# Tuning a nanobody against a GIY-YIG nuclease family protein

The target is a GIY-YIG nuclease family protein: MNWYLYLLECRGGSLYTGITTDVERRYAMHAAGKGARYTRLHPPERIALVVAFDSKSDALKAEYAIKRFSPAEKRRWIAEAGGAAGQPLTAQEDGHR

The starting binder is a nanobody of 120 residues: QVQLQESGGGLVQPGGSLRLSCAASGFTSSLYTLSWVRQAPGEGREWVSSIMWRGGVTFYAKSVKGRFTIARDNVKNTLYLLMDSLKSDDTAVYYCAKVYTPGNRILESWGQGTQVTVSS

Co-folded model of the target and the binder:
Amino acid sequence: MNWYLYLLECRGGSLYTGITTDVERRYAMHAAGKGARYTRLHPPERIALVVAFDSKSDALKAEYAIKRFSPAEKRRWIAEAGGAAGQPLTAQEDGHR
Amino acid sequence: QVQLQESGGGLVQPGGSLRLSCAASGFTSSLYTLSWVRQAPGEGREWVSSIMWRGGVTFYAKSVKGRFTIARDNVKNTLYLLMDSLKSDDTAVYYCAKVYTPGNRILESWGQGTQVTVSS
Repeated sequence: MNWYLYLLECRGGSLYTGITTDVERRYAMHAAGKGARYTRLHPPERIALVVAFDSKSDALKAEYAIKRFSPAEKRRWIAEAGGAAGQPLTAQEDGHR
Repeated sequence: QVQLQESGGGLVQPGGSLRLSCAASGFTSSLYTLSWVRQAPGEGREWVSSIMWRGGVTFYAKSVKGRFTIARDNVKNTLYLLMDSLKSDDTAVYYCAKVYTPGNRILESWGQGTQVTVSS
């Protein structure tokens, strides 16, 4: 079962980090003010990044590390990852540069 | 420019151990993930393990969890893969690769690879 770490861009320019098994459903909860206290106060405007993990434990480890990033670090990470909102980022394809 | 160079491959018997090394350079920040990816003959690439360089958080594919250990040396900018309890299914060319996120297996760059052969 896949777990996802996601970053939301919230009203006012802040970033919210969370994990879930279903990003679309979780985003809808945040947008409706039913997700978390933080996003009730700072409604989400978009999904900035989604990262897939093989387990909840791995997603939790990543969430803990990412929450220690500064806002600038998180934004750089989003930019370098090519941050398509809501898109699972898994590659099994041949590709040499 | 990011540069990655793998070494440490070889021929081992089933149940044996190996340590792979990856010399990494050319990074402009600590906000990257390095991964080990392998490719067996006639197959696509398979993700093996990743480490978020900042924070040292590690991740493993189910097929290697408990047998392989990814580790780093921040001073030498060297990535390691410690492989124990090797099986014939582990036979592959192993690449050290930069990826954008720990779950993102889209490879930005990788090295030349190092061959690991596990044969009875």

The site on the target is mostly helical, running from D58 to A84, with F69 in a loop and a strand, V51 to F53, alongside. It mixes small alanines, larger hydrophobic residues and charged side chains. Numbering is sequential along each chain and follows no antibody scheme.

All structures and binding effects described here come from computational prediction, not from experiment. Each candidate is built on, and compared with, the parent sequence, meaning the best design so far.

## F59Y+E108G

Computationally, the binder carrying F59Y+E108G binds less well than the parent sequence. The changes add a hydroxyl to a ring in the binder's CDR2 loop and remove an acid from CDR3. Neither design docks reliably, so contacts cannot explain the difference.

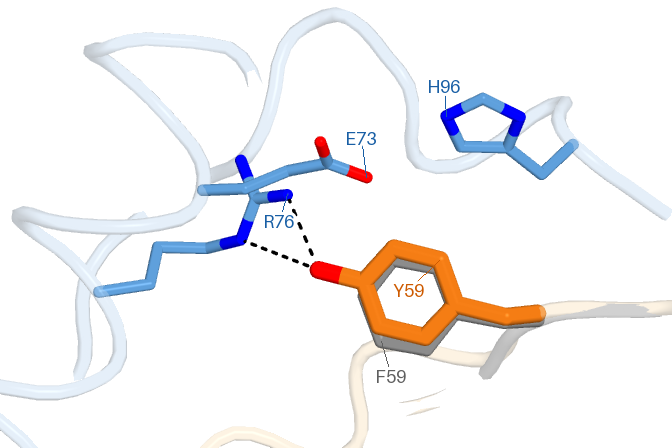
F59Y near target E73, R76 and H96, with the parent laid onto the new pose, the old side chain in gray, the new in orange and target residues in blue. Each close-up shows one of several predicted models, with close polar atoms joined by dashes; only those that persist from model to model count as bonds in the text.

## R54G+T58Y+G103Y

With R54G+T58Y+G103Y, predicted binding goes down. CDR2 loses a positive charge, and both CDR2 and CDR3 gain a tyrosine. There is still no dependable placement to interpret, and the starting design remains the parent sequence.

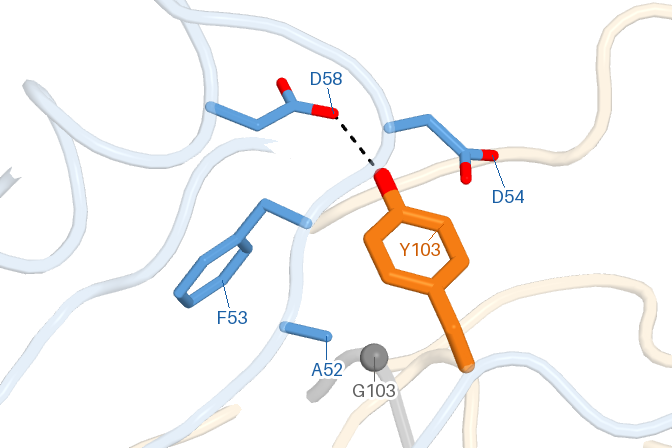
G103Y near target A52, F53, D54 and D58, with the parent laid onto the new pose.

## Y100M

Y100M is expected to make the binder superior to the parent sequence, and it is carried forward. The nanobody now takes a definite position: M100 in CDR3 lies against target E80 and A81, and its backbone hydrogen-bonds to target W77. Since that bond needs no particular side chain, methionine may help by fitting against the helix more easily than tyrosine.

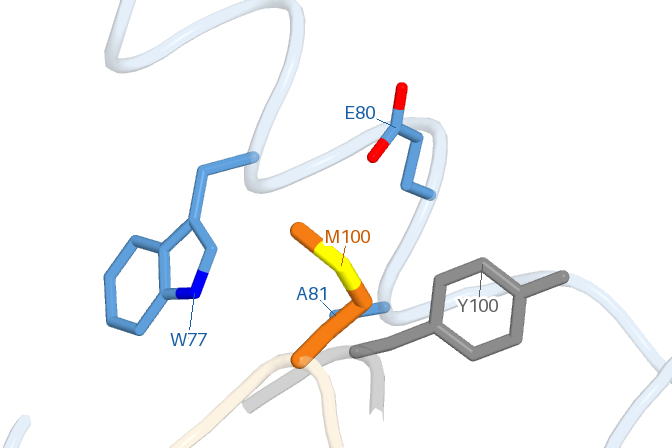
Y100M beside target W77, E80 and A81.

## L31R+M52L+T101L

Modelled with the target, L31R+M52L+T101L is seemingly a weaker binder. In the parent sequence, L31 of CDR1 meets target F69 and E73, M52 of CDR2 meets target A65 and I66, and T101 of CDR3 meets target V51 and W77. The candidate has no settled placement. A new charge or altered shapes may disturb these largely hydrophobic contacts, but no single change can be blamed.

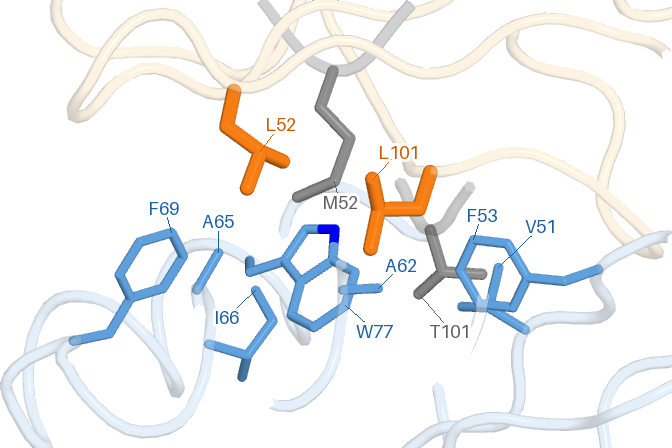
T101L and M52L among target V51, A65, I66 and W77.

## G55A+M100W

Set against the parent sequence, G55A+M100W is judged equivalent in predicted binding and is not kept. A55 in CDR2 grazes target A65, where glycine has no lasting contact. W100 stays against target A81, but the binder shifts, losing the hydrogen bond to target W77 and the contact with E80. Binder R105 and L107 also let go of target L89. The contacts do not show why these losses cost so little.

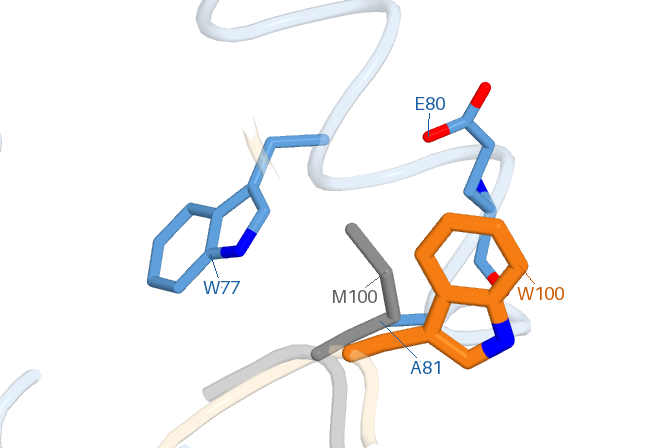
M100W beside target W77, E80 and A81.

## T28L+M100W+G103I

Computationally, T28L+M100W+G103I compares unfavorably with the parent sequence. Binder T28 and G103 only brush target R76 and A52, respectively. With both enlarged and tryptophan at 100, the docking becomes uncertain. Tryptophan is tolerated in the previous candidate, so suspicion falls on the added bulk at 28 or 103, or on the combination.

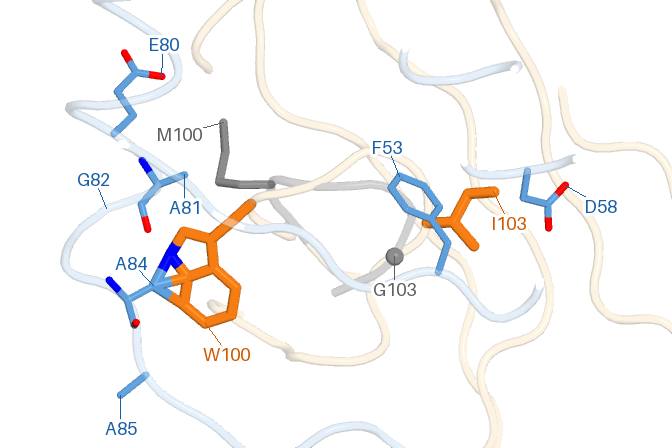
M100W and G103I near target F53, D58, E80 and A81.

## L31N+R54K+R105Y

With L31N+R54K+R105Y, predicted binding drops sharply. In the parent sequence, L31 and R54 both lean on target F69, R54 forms a salt bridge with target E73, and R105 bonds backbone to backbone with target L89. The candidate cannot be placed reliably. Asparagine offers less hydrophobic surface than leucine, and lysine lacks arginine's flat, branched tip, so either could weaken the hold around F69.

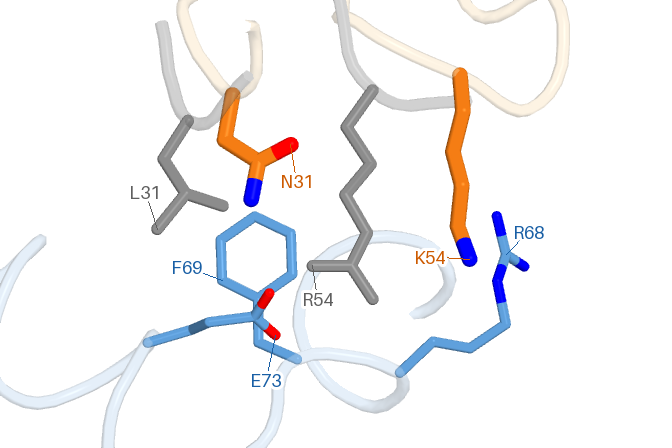
L31N and R54K near target R68, F69 and E73, with the candidate laid onto the parent's pose.

## G55A+N104S

G55A+N104S is expected to leave binding on par with the parent sequence, which stays in place. A55 again brushes target A65. Position 104 in CDR3 has no persistent partner as asparagine or serine, which fits a neutral exchange of polar residues.

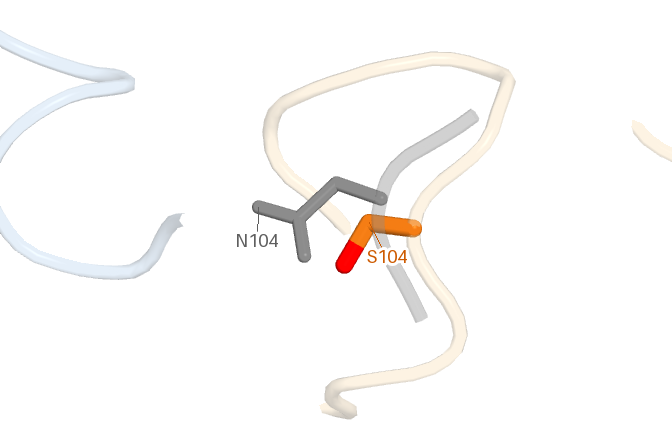
N104S, with no target residue close enough to be drawn.

## G55A

Modelled in the complex, G55A alone is seemingly no different as a binder and is not adopted. Its new methyl group just reaches target A65, apparently burying too little surface to matter by itself.

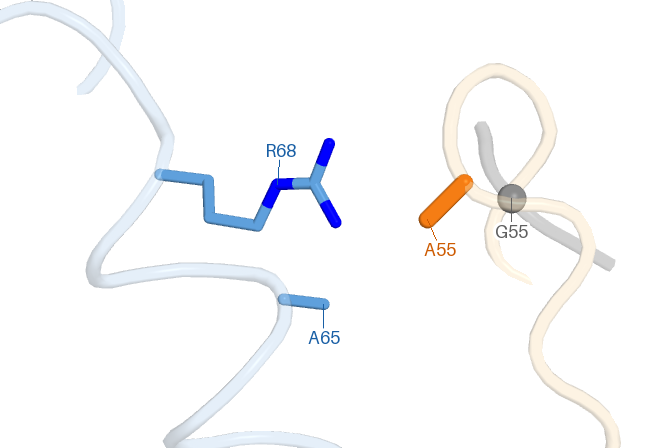
G55A beside target A65 and R68.

## R54A+I106R+E108R

Against the parent sequence, R54A+I106R+E108R is judged far worse in predicted binding. Alanine cannot reproduce R54's salt bridge to target E73. In CDR3, arginines replace I106, which rests on target G86 and Q87, and E108, which skims target E80 and G86. No clear binding position remains, perhaps because of the lost bridge, the bulky new charges, or both.

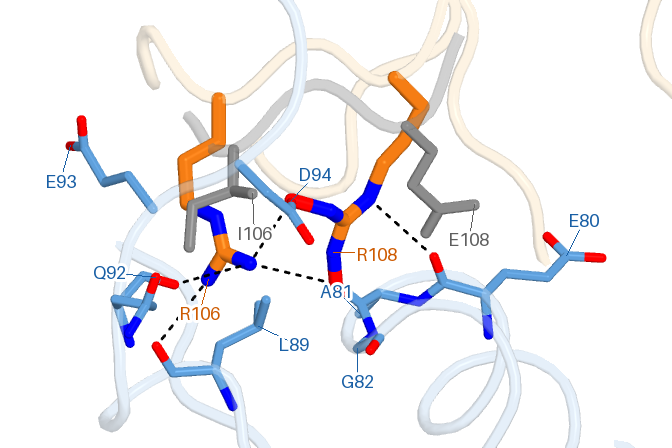
I106R and E108R near target E80, L89, E93 and D94.

## G55A+M100W+N104S

Computationally, the binder carrying G55A+M100W+N104S compares favorably with the parent sequence and replaces it. W100 keeps methionine's backbone hydrogen bond to target W77 and its contacts with E80 and A81. A55 grazes target A65, and S104 has no lasting partner.

The larger ring at 100 may cover the helix better, but the contacts hardly differ and do not explain the gain. G55A is neutral alone and with either of the other changes, so the benefit seems to depend on combining them.

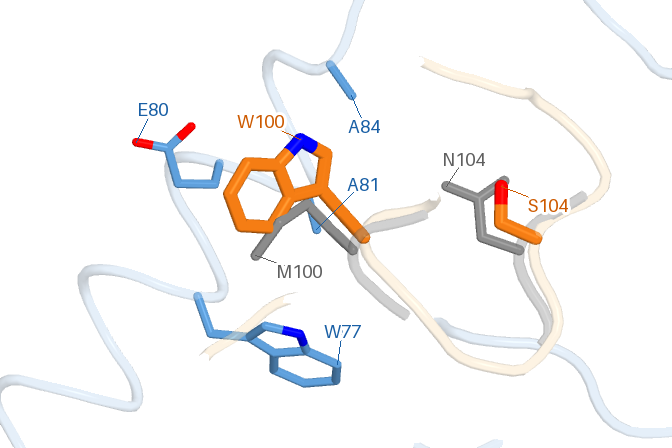
M100W and N104S with target W77, E80, A81 and A84.

## W100K+R105K+I106Q

With W100K+R105K+I106Q, predicted binding falls steeply. Lysine replaces the ring lying on target E80 and A81, glutamine replaces the isoleucine on target G86, and position 105, beside target L89, keeps its charge. The docking becomes unreliable. Lost hydrophobic surface in CDR3 is a plausible cause, even though a lysine near E80 looks attractive on paper.

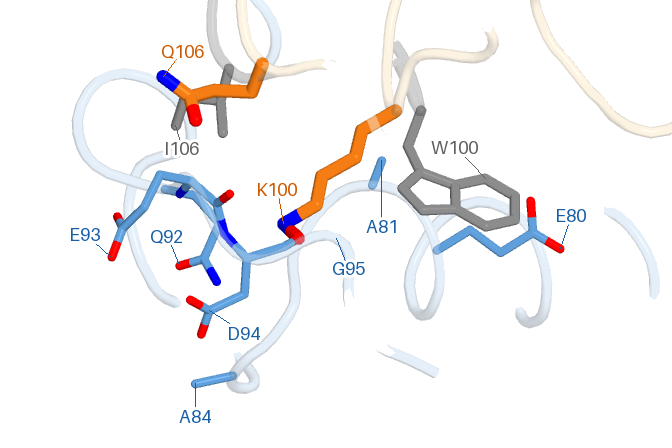
W100K and I106Q near target E80, A81, A84 and Q92.

## L31Y+I106Q+E108S

L31Y+I106Q+E108S is expected to make the binder far inferior to the parent sequence. There, L31 nestles among target F69, E73 and R76, while I106 and E108 meet target G86 and A84. The candidate finds no convincing position. Tyrosine may be too large at 31, and I106Q is shared with the previous candidate, but neither is tested alone.

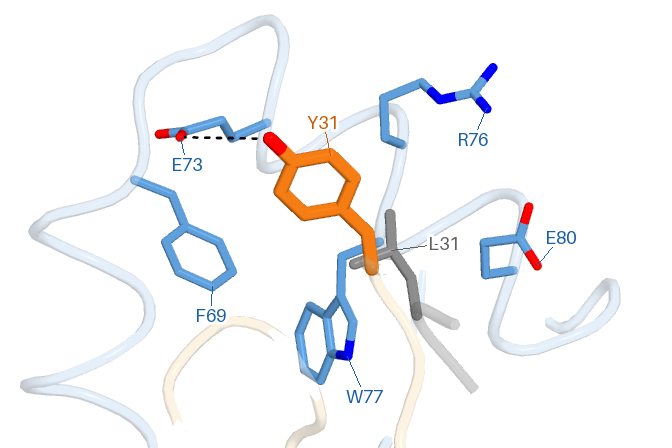
L31Y among target F69, E73, R76, W77 and E80.

## R54N+R105N

Modelled with the target, R54N+R105N is seemingly a much weaker binder. Short, neutral asparagine cannot make R54's salt bridge to target E73, and the placement is no longer trustworthy. R105's hydrogen bond to target L89 uses the backbone and could in principle survive, so position 54 is the likelier cause, though R105 also rests against L89.

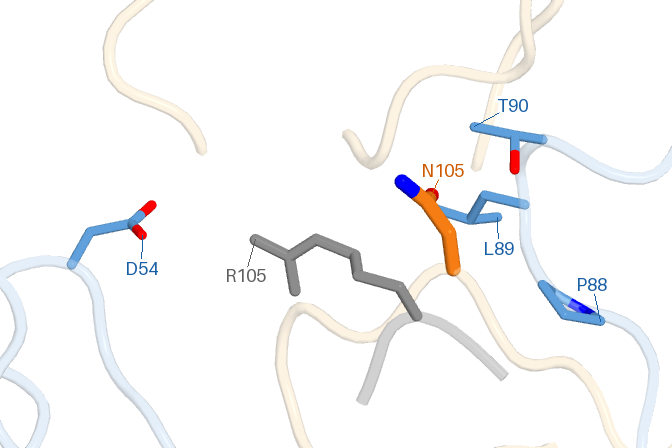
R105N near target D54, P88, L89 and T90, with the candidate laid onto the parent's pose.

## G103T+R105K+I106V

Compared with the parent sequence, G103T+R105K+I106V is judged far better in predicted binding, and all three changes are carried forward. Where G103 only skims the target strand, T103 hydrogen-bonds to the backbone of target A52 and presses against F53. K105 gives up target L89, and V106 sits on target P88 instead of G86. Elsewhere, binder M52 gains target A62, while binder E108 comes close to the like-charged target E80.

Threonine, with a hydroxyl and a methyl, suits a strand offering both backbone and an aromatic ring. Its share of the gain, however, is not isolated.

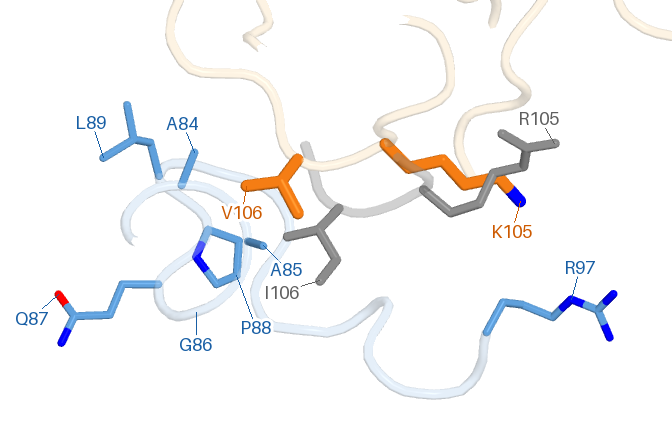
R105K and I106V near target A84, G86, P88 and L89.

## T28Y+M52L+V106F

Computationally, the binder carrying T28Y+M52L+V106F binds far less well than the parent sequence. Rings replace T28, at the edge of target R76, and V106, on target P88. Branched leucine replaces the flexible M52 that spans target A62, A65 and I66. The docking loses its definition, possibly through crowding or a poorer fit to the helix.

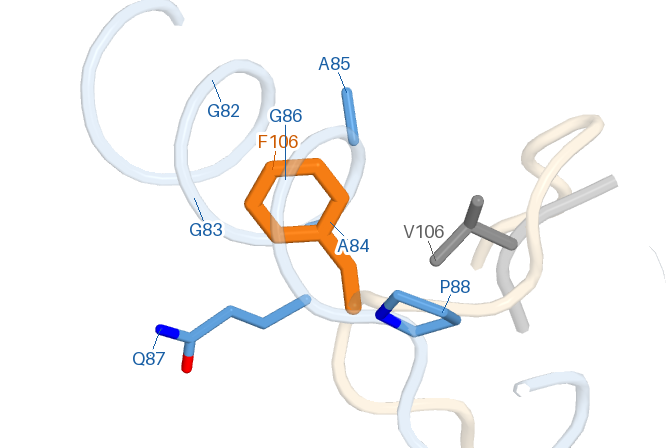
V106F along target G82 to P88, with the candidate laid onto the parent's pose.

## L31R+W100Y

With L31R+W100Y, predicted binding goes down a long way. Arginine replaces the leucine among target F69, E73 and R76, tyrosine replaces the tryptophan on target E80 and A81, and no dependable placement survives. Both changes may hurt. Tyrosine also trails methionine in the single-change comparison, which suggests that being aromatic is not enough at 100.

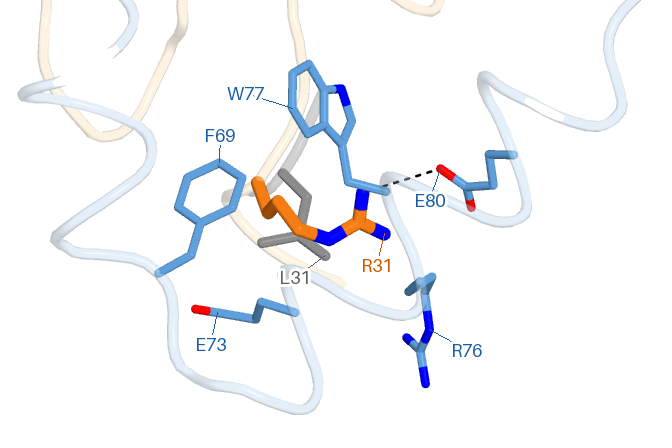
L31R among target F69, E73, R76, W77 and E80.

## S29Y+L31F+M52V

S29Y+L31F+M52V is expected to leave the binder much inferior to the parent sequence. S29 and L31, both next to target R76, become aromatic and may crowd CDR1. Valine is probably too short to match M52's reach across target A62, A65 and I66. The binding position becomes uncertain even though 31 and 52 both stay hydrophobic.

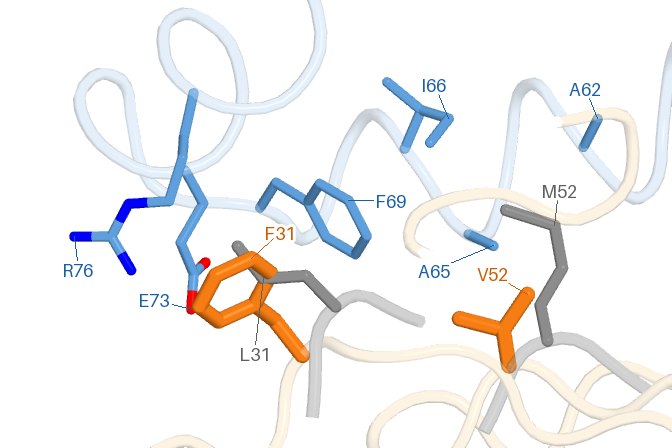
L31F and M52V among target A62, A65, I66, F69, E73 and R76.

## S30D+T101V

Modelled in the complex, S30D+T101V is seemingly a stronger binder, and both changes are kept. Valine swaps threonine's hydroxyl for a methyl, retaining target V51 and trading W77 for A81, a nonpolar setting that plausibly suits it. Position 30 has no lasting target contact before or after, though an effect of its new charge cannot be excluded.

Elsewhere, binder R54 gains a hydrogen bond to the backbone of target R68, and A55 settles against target Y64. T103 loses its hold on target A52 and F53, so those contacts appear dispensable here.

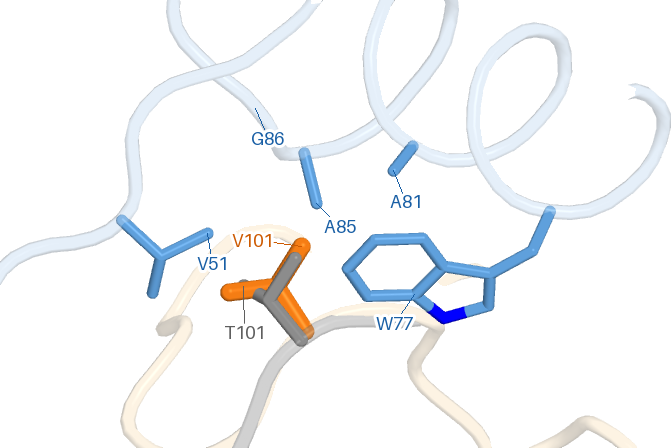
T101V among target V51, W77, A81, A85 and G86.

## The resulting design

The best design carries S30D+G55A+Y100W+T101V+G103T+N104S+R105K+I106V and is predicted to bind far better than the start, with a well-defined interface.

Its sequence is: QVQLQESGGGLVQPGGSLRLSCAASGFTSDLYTLSWVRQAPGEGREWVSSIMWRAGVTFYAKSVKGRFTIARDNVKNTLYLLMDSLKSDDTAVYYCAKVWVPTSKVLESWGQGTQVTVSS

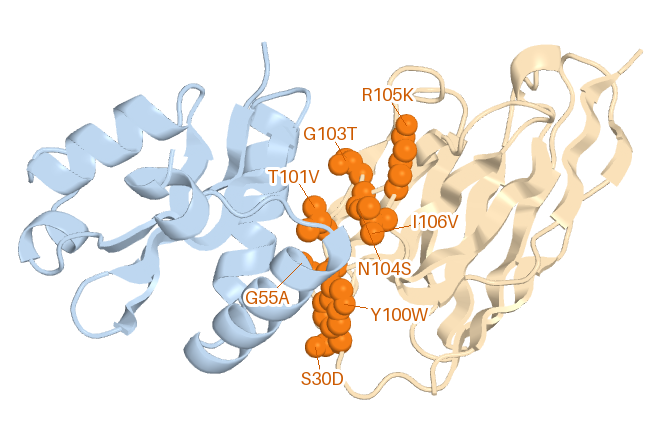
The whole complex, with the target in pale blue, the binder in pale orange and side chains that differ from the start as orange spheres.

## What this target wants from a binder

The predictions favor closely fitted hydrophobic side chains along the target's helices. In CDR1 and CDR2, that means leucine at 31 against target F69 and E73, and methionine at 52 across target A62, A65 and I66. They also favor arginine at 54, which combines a salt bridge to target E73, contact with F69 and a hydrogen bond to the R68 backbone. Binder A55, V57 and F59 extend the surface over target F53 and the helix from D58 to A65, while the backbone of binder T58 bonds to target K61.

In CDR3, the predictions favor methionine or, in the right company, tryptophan at 100, lying on target E80 and A81 with a backbone bond to W77. Compact residues do well nearby: valine at 101 against target V51 and A81, threonine at 103, and valine at 106 against target A84. Binder E108 remains close to target E80, a possible repulsion, but no candidate tests its removal alone.

Predicted binding suffers in candidates with polar, charged or aromatic residues at 31, branched residues at 52, a replacement for arginine at 54, tyrosine or lysine at 100, or arginine, glutamine or phenylalanine at 106. Apart from tyrosine at 100, these warnings all rest on combined changes, so they mark choices to be wary of without fixing the cost of any one.